The target was the CinA C-terminal domain-containing protein from the Terrabacteria group.

Target sequence: MKRVVDRLCKLKKTIATMESCTGGGVANEITNIPGASEAIRFSAVTYSNEYKIKMGVPASTIDQYSVYSMETAIDMSHAISKFADSDYGIGVTGKFCKKDPANPEGRDDLVYINIYDRENQKDYGIEVHSEVTTRRKNKAKVIAAITSHLLEIVK

Starting minibinder sequence: QSAAERREAAQLIEQVRFFIRMITRFFTMLRDSGEVEALKAEFARLKVLAKEYEKSGDIPELRSLVAQLRSLFERVRAVFRRQRQ

The two are predicted to dock like this:
Amino acid sequence: MKRVVDRLCKLKKTIATMESCTGGGVANEITNIPGASEAIRFSAVTYSNEYKIKMGVPASTIDQYSVYSMETAIDMSHAISKFADSDYGIGVTGKFCKKDPANPEGRDDLVYINIYDRENQKDYGIEVHSEVTTRRKNKAKVIAAITSHLLEIVK
Amino acid sequence: QSAAERREAAQLIEQVRFFIRMITRFFTMLRDSGEVEALKAEFARLKVLAKEYEKSGDIPELRSLVAQLRSLFERVRAVFRRQRQ
Repeated sequence: MKRVVDRLCKLKKTIATMESCTGGGVANEITNIPGASEAIRFSAVTYSNEYKIKMGVPASTIDQYSVYSMETAIDMSHAISKFADSDYGIGVTGKFCKKDPANPEGRDDLVYINIYDRENQKDYGIEVHSEVTTRRKNKAKVIAAITSHLLEIVK
Repeated sequence: QSAAERREAAQLIEQVRFFIRMITRFFTMLRDSGEVEALKAEFARLKVLAKEYEKSGDIPELRSLVAQLRSLFERVRAVFRRQRQ
């Protein structure tokens, strides 16, 4: 994450996150880096559908494709970038390997991530398989994937 | 045009706009290919119809357009998933 923050500061670009399952862990890793206040000004933890909608995710996206979808992750990243007026937006939503036989919808082990580049109007969708392990370790896996992709995107 | 018909037309137009927005975003994530070029050509045609049908508000035309956009989006989603393998 240090190299990502250093690049953002050098480019004079900003990033914002709308996080659900990571609980603010992406923003936390960014703010751990000295000088991060130049790169990140706002992020949101939208831990309910209601607050995703209040923060600008269209209800129709959640209704048609579930909160656990790439479509929702895209809209989360766009909404937070617009709200924070940031050059990059990150949306994170998904499940940490909670199997529920009564709810067999989709992939129970998928976390959907979108990185939105506002200047270039480009999206980078990422799917991360969570594991049967602690939530802390699954959050770390998601943050590592985001960091790796940001190193390829922010240049 | 009845109140019910105005509500249905507005709902259909909202669906048209939803699919156009999602298809547009998904295309920014796809690697180029002959398959993707064909999907983009179909999308361009449907966007022209969307501009026309939103003006007319004709419900059979709007229903047909929503069905075509939904079908296109499912094919675009399938390409996205394949390219992530």

All structures and binding effects below were predicted from modelled interfaces, and none was measured.

## Variant 1: R25S/F80W

With R25S/F80W, predicted affinity rose. On the binder's first helix, R25 had lain against the target's I74 and H78, bonded to its Q121 backbone and formed a salt bridge with D123. Serine kept only I74 and a hydrogen bond to D123, while the binder's T28 gained a backbone hydrogen bond to target K122. On the third helix, W80 extended phenylalanine's contact with target M70 to G125 and E127. A closer fit and a broader ring may both have helped. This became the running best.

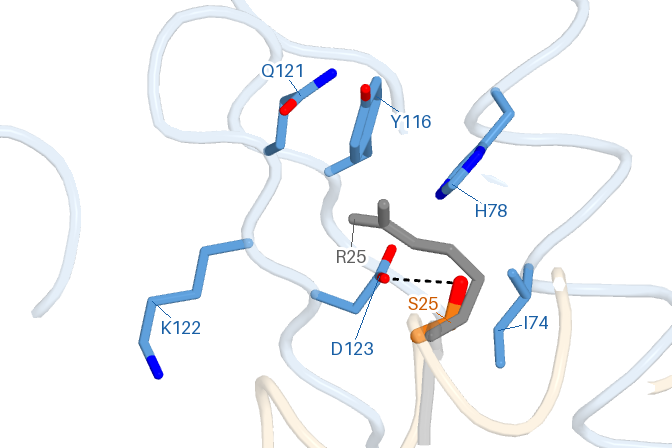
R25S beside target I74, H78 and D123, with the old side chain gray, the new one orange and target residues blue. Dashes in these pictures mark polar contacts in a single prediction; some don't hold up in repeat predictions, and the text doesn't count them.

## Variant 2: F19M/R77Q

F19M/R77Q lowered predicted affinity sharply and was dropped. The binder's F19 had rested against target Y65, but methionine made no lasting contact. On the third helix, Q77 gave up arginine's salt bridge to target E71 and bonded to the D123 backbone as the binder settled into a different position. Losing an aromatic contact and a charge pair probably left it poorly anchored.

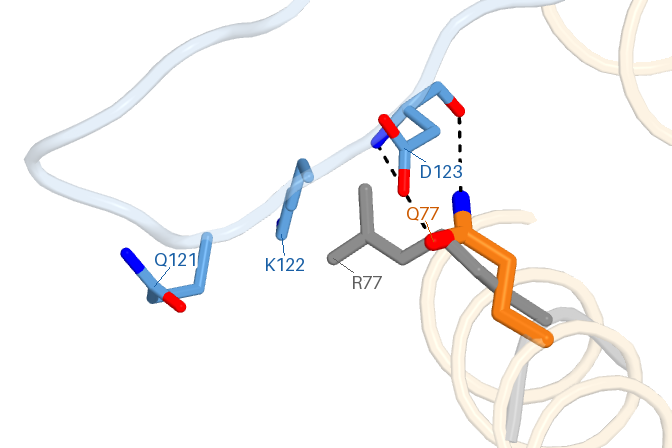
R77Q near target Q121, K122 and D123, with the old binder laid onto the new pose.

## Variant 3: R21A/S25Q

Predicted affinity fell steeply with R21A/S25Q, which was discarded. The complex could not be modelled reliably, so the new contacts were unknown. Alanine could not have replaced the salt bridge from the binder's R21 to target D75, and glutamine may have been too long for serine's place beside target I74 and D123.

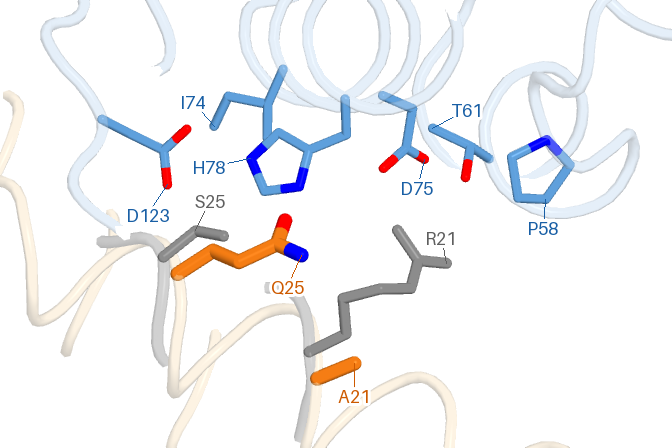
S25Q and R21A near target I74, D75, H78 and D123.

## Variant 4: T28I/R84W

T28I/R84W brought a large fall in predicted affinity and was not kept. The binder's T28 had bonded to the backbone of target D123, and R84, in the terminal loop, had paired with target E127. The edits removed a hydroxyl and a positive charge that suited those partners, but the binder's placement was too uncertain to confirm a cause.

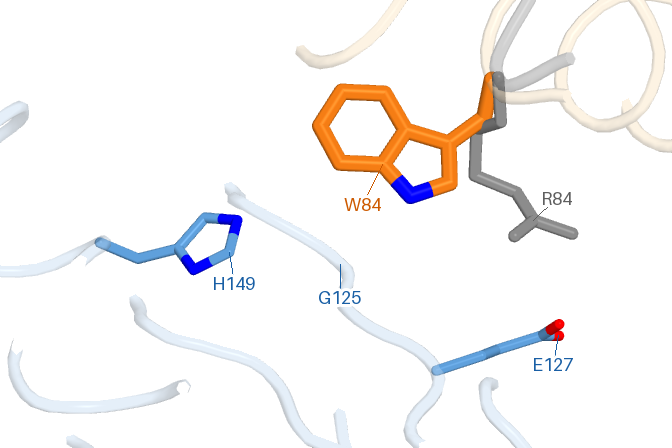
R84W near target G125, E127 and H149, with the variant laid onto the earlier design's pose.

## Variant 5: Q15F/E74D

Q15F/E74D left predicted affinity essentially unchanged, so the running best stood. On the first helix, phenylalanine settled against target Q64, which glutamine had only grazed. On the third, the shorter D74 lost glutamate's faint contact with target Y65. Either both changes mattered little or they cancelled.

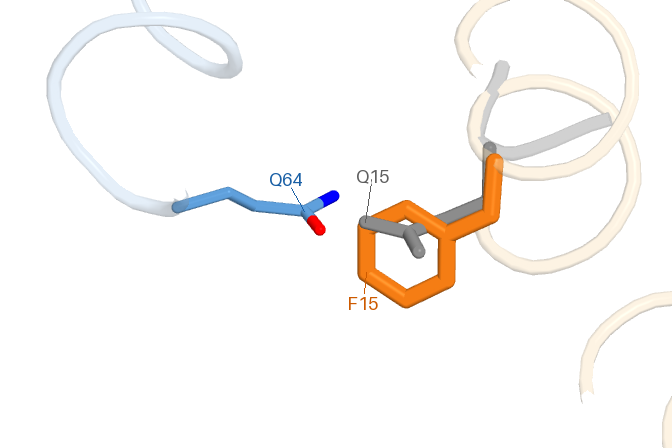
Q15F beside target Q64.

## Variant 6: F18Y/M22H

For F18Y/M22H, predicted affinity fell a long way, and neither edit was retained. The binder's Y18 met target T61 and Y65 just as phenylalanine had. H22 exchanged methionine's contact with target E71 for contact and a hydrogen bond with D75. The contacts did not clearly explain the fall, though burying polar groups in place of nonpolar ones may have been costly.

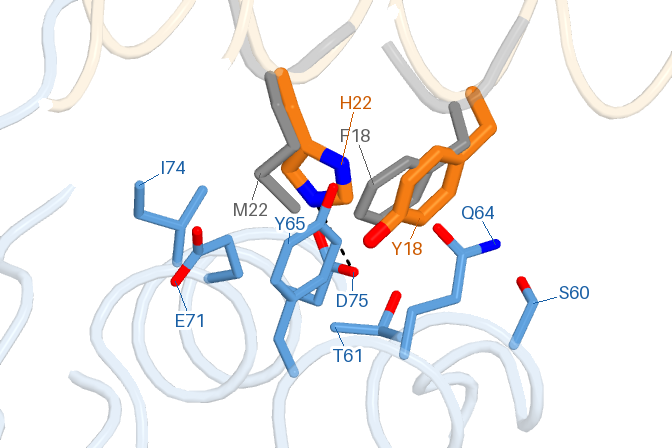
F18Y and M22H near target T61, Y65, E71 and D75.

## Variant 7: S25Y/R77W

S25Y/R77W was rejected after predicted affinity fell heavily. No dependable binding arrangement emerged. Tyrosine put a large ring where the binder's serine had fitted against target I74 and D123, and tryptophan removed the charge that had paired with target E71. Crowding, the lost salt bridge or both could have been responsible.

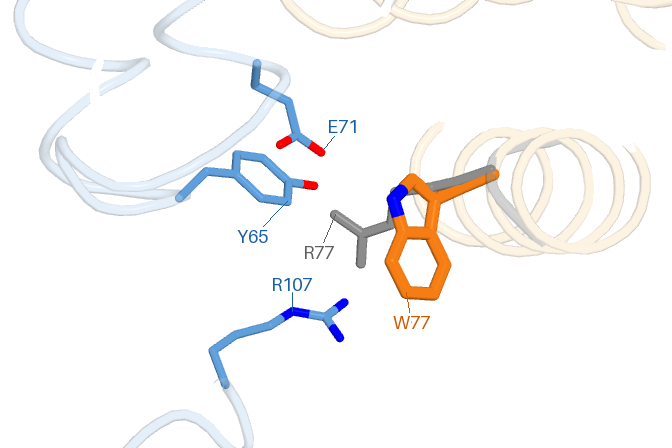
R77W near target Y65, E71 and R107, with the variant laid onto the earlier design's pose.

## Variant 8: R21Y/F73W

R21Y/F73W cut predicted affinity severely and was set aside. The binder's Y21 leaned on target H78 and hydrogen-bonded to it and D75, replacing arginine's salt bridge. On the third helix, W73 kept phenylalanine's contacts with target Y65 and E71 and added hydrogen bonds to both. These neutral bonds may have been a poor trade for the charge pair, or the larger ring may have fitted badly.

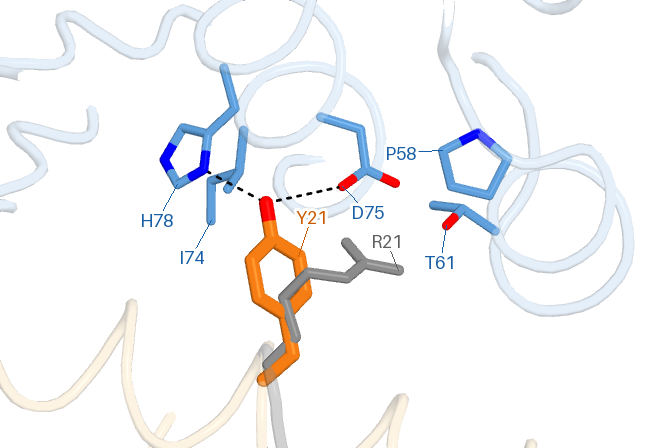
R21Y near target T61, D75 and H78.

## Variant 9: Q15L/F73L

Predicted affinity rose with Q15L/F73L, making it the running best. The binder's L15 made firm contact with target Q64, which glutamine had only brushed. L73 kept target Y65 but let go of E71. Along the first helix, F18 picked up target Q64, F26 picked up E71, and M29 traded Y124 for I74. Phenylalanine at 15 had also reached Q64 without a net gain, so the smaller residue at 73 may have helped the helices settle, though neither edit was tested alone.

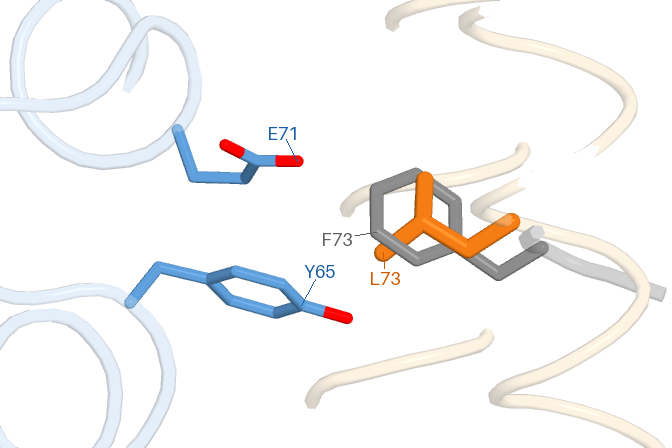
F73L beside target Y65 and E71.

## Variant 10: S25N/R70Y

With S25N/R70Y, predicted affinity fell, and the running best stayed. The binder's N25 still touched target I74 but lacked serine's hydrogen bond to D123. On the third helix, Y70 lost arginine's hydrogen bond to target Q64 and only skimmed Y65. The binder's M29 also left target G125. The unreplaced polar bonds were a plausible cause.

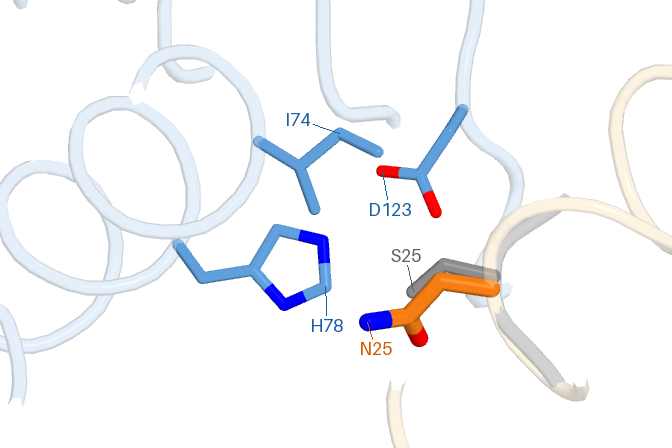
S25N near target I74, H78 and D123.

## Variant 11: S25W/L73V

A steep fall in predicted affinity followed S25W/L73V, which was dropped. The binder's W25 spread across target I74, H78, Y116, Q121 and D123, but serine's hydrogen bond was gone. So were the binder's M22 contact with target I74 and its T28 backbone bond to K122, suggesting that the ring propped the helix away. Valine at 73 seemed too short, only grazing target Y65 and E71.

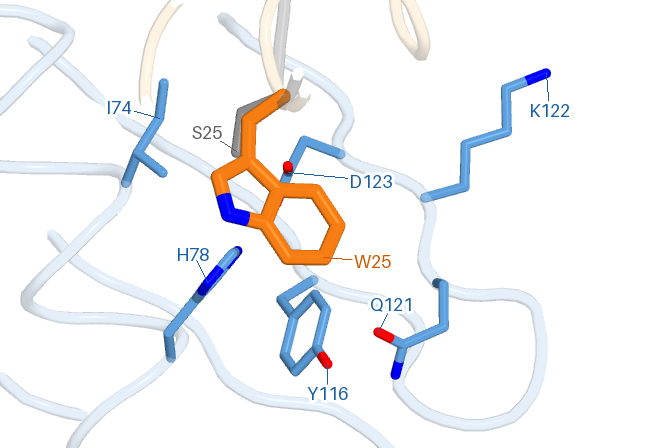
S25W among target I74, H78, Y116, Q121 and D123.

## Variant 12: F19H/T28W

F19H/T28W sent predicted affinity far down and was not carried forward. The binder's H19 stayed against target Y65 and added a hydrogen bond. W28 still touched target K122, but replaced threonine's bonds to K122 and D123 with one to the Q121 backbone. The binder's M29 slid from target I74 and G125 to Y124, and R84 bonded to the G125 backbone. Tryptophan's bulk may have disturbed the fit along this target strand.

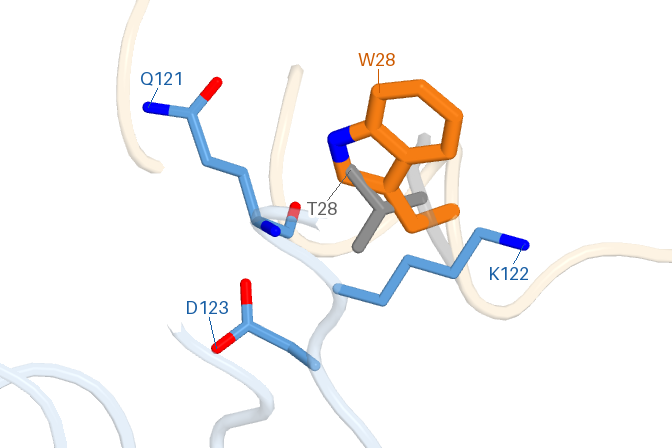
T28W beside target Q121, K122 and D123.

## Variant 13: R21M/S25H

Under R21M/S25H, predicted affinity fell markedly, leaving the running best in place. The binder's M21 lost the salt bridge to target D75 and found no regular partner. H25 touched target I74 and H78 without bonding to D123. The binder's T28 lost its backbone bond to target K122, and M29 again moved from I74 and G125 to Y124. Both the missing charge and the added bulk were likely costs.

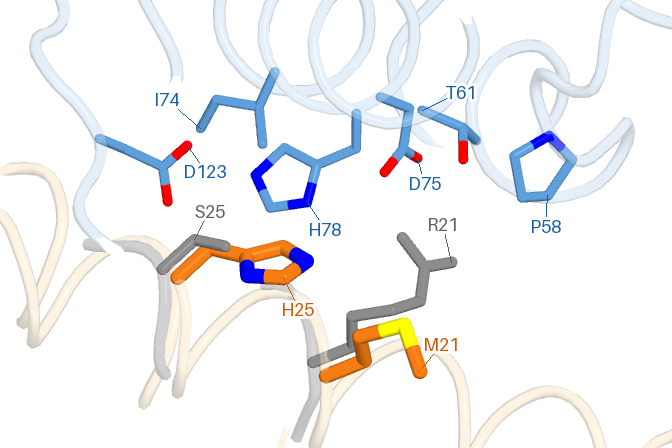
S25H and R21M near target I74, D75, H78 and D123.

## Variant 14: S25F/L73R

S25F/L73R also produced a large fall in predicted affinity and was discarded. The binder's R73 kept target Y65, hydrogen-bonded to it and formed a salt bridge with E71. F25 lay against target I74 and H78 with no bond to D123, while the binder's M22, F26 and M29 all lost I74. The ring seemed to displace its neighbours from this hydrophobic residue, which the new polar bonds apparently could not offset.

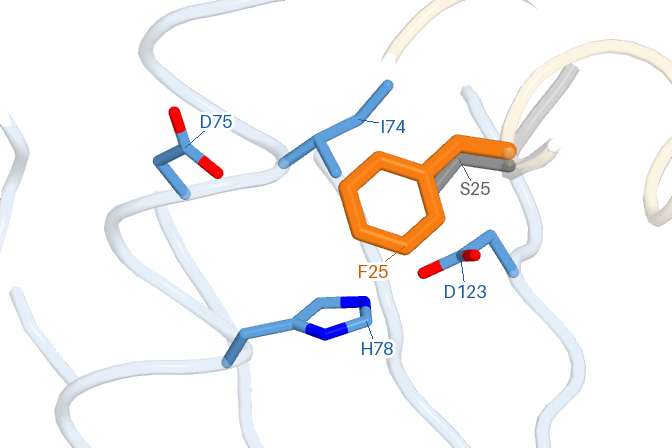
S25F near target I74, H78 and D123.

## Variant 15: M29Y/W80Y

Predicted affinity fell sharply for M29Y/W80Y, and the pair was not kept. The binder's Y29 retained methionine's contacts, added target M70 and Y124, and hydrogen-bonded to N114. Y80 bonded to target E127 but lost tryptophan's contacts with M70 and G125. The binder's R77 gained target Y65, while T28 lost its backbone bond to K122. Reduced cover at 80 or crowding at 29 may have outweighed the gains.

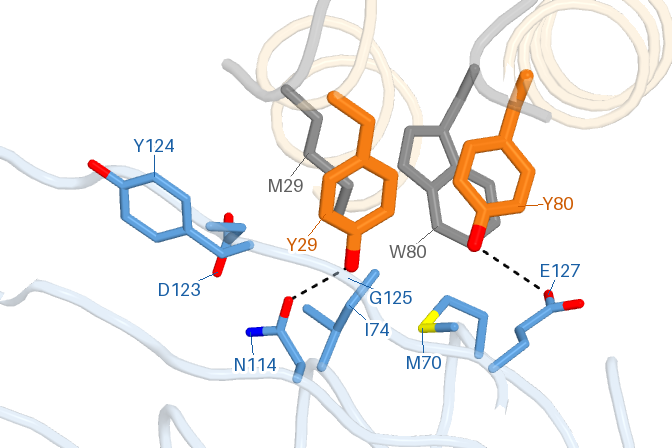
M29Y and W80Y near target M70, N114, G125 and E127.

## Variant 16: F18M/M22L

F18M/M22L raised predicted affinity and became the running best. The binder's M18 kept target T61 and Q64 and exchanged Y65 for S60. L22 held target E71 and I74 but no longer touched D75, and the binder's R21 gained a hydrogen bond to target T61. Unlike the tyrosine and histidine tried here earlier, both residues were nonpolar and free of rings, and they may have fitted the target's helices more closely.

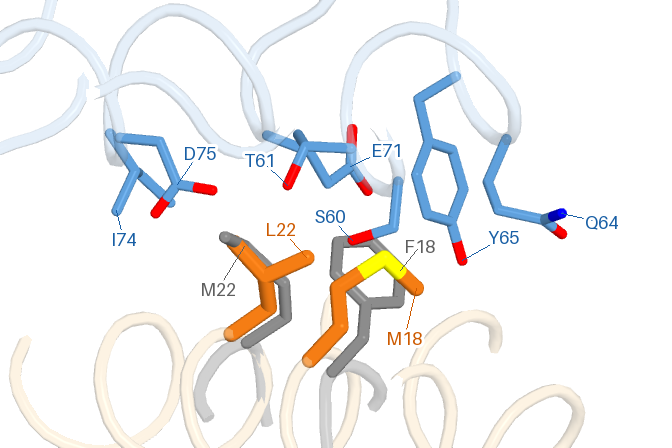
F18M and M22L near target S60, T61, Q64, E71 and I74.

## The overall best

Variant 16 was the best design, carrying Q15L/F18M/M22L/R25S/F73L/F80W. Its predicted affinity was far above the starting design's, and its interface was modelled with confidence.

Final sequence: QSAAERREAAQLIELVRMFIRLITSFFTMLRDSGEVEALKAEFARLKVLAKEYEKSGDIPELRSLVAQLRSLLERVRAVWRRQRQ

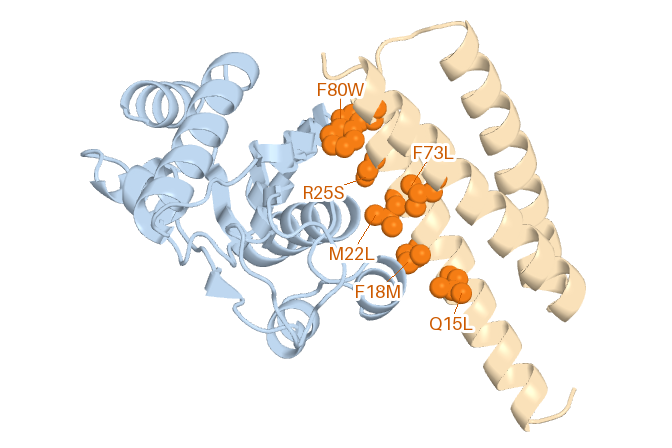
The final complex, with the target pale blue, the binder pale orange and side chains that differ from the start as orange spheres.

## What the predictions favored

Edits always came in pairs, so preferences at single positions were inferences.

The predictions favored nonpolar binder residues against the target's helices: L15 and M18 at Q64, F19 and L73 at Y65, and L22, F26 and M29 around I74. Tryptophan suited binder position 80, where it spanned target M70, G125 and E127.

Beside the target's K122 and D123, they favored small hydroxyl-bearing residues, the binder's S25 and T28. Every variant that enlarged either had lower predicted affinity.

The target's acidic residues were best met by arginine, with the binder's R21 at D75, R77 at E71 and R81 at E127. Every variant replacing R21 or R77 fell sharply in predicted affinity. The binder's E14 and R70 added hydrogen bonds to target S60 and Q64.

The predictions argued against removing the salt bridges at binder positions 21 and 77, putting bulky rings at 25, 28 or 29, and placing polar residues at 19 or 22. Extra contacts from a larger side chain were no benefit when neighbouring residues lost their hold on the target's I74 or K122.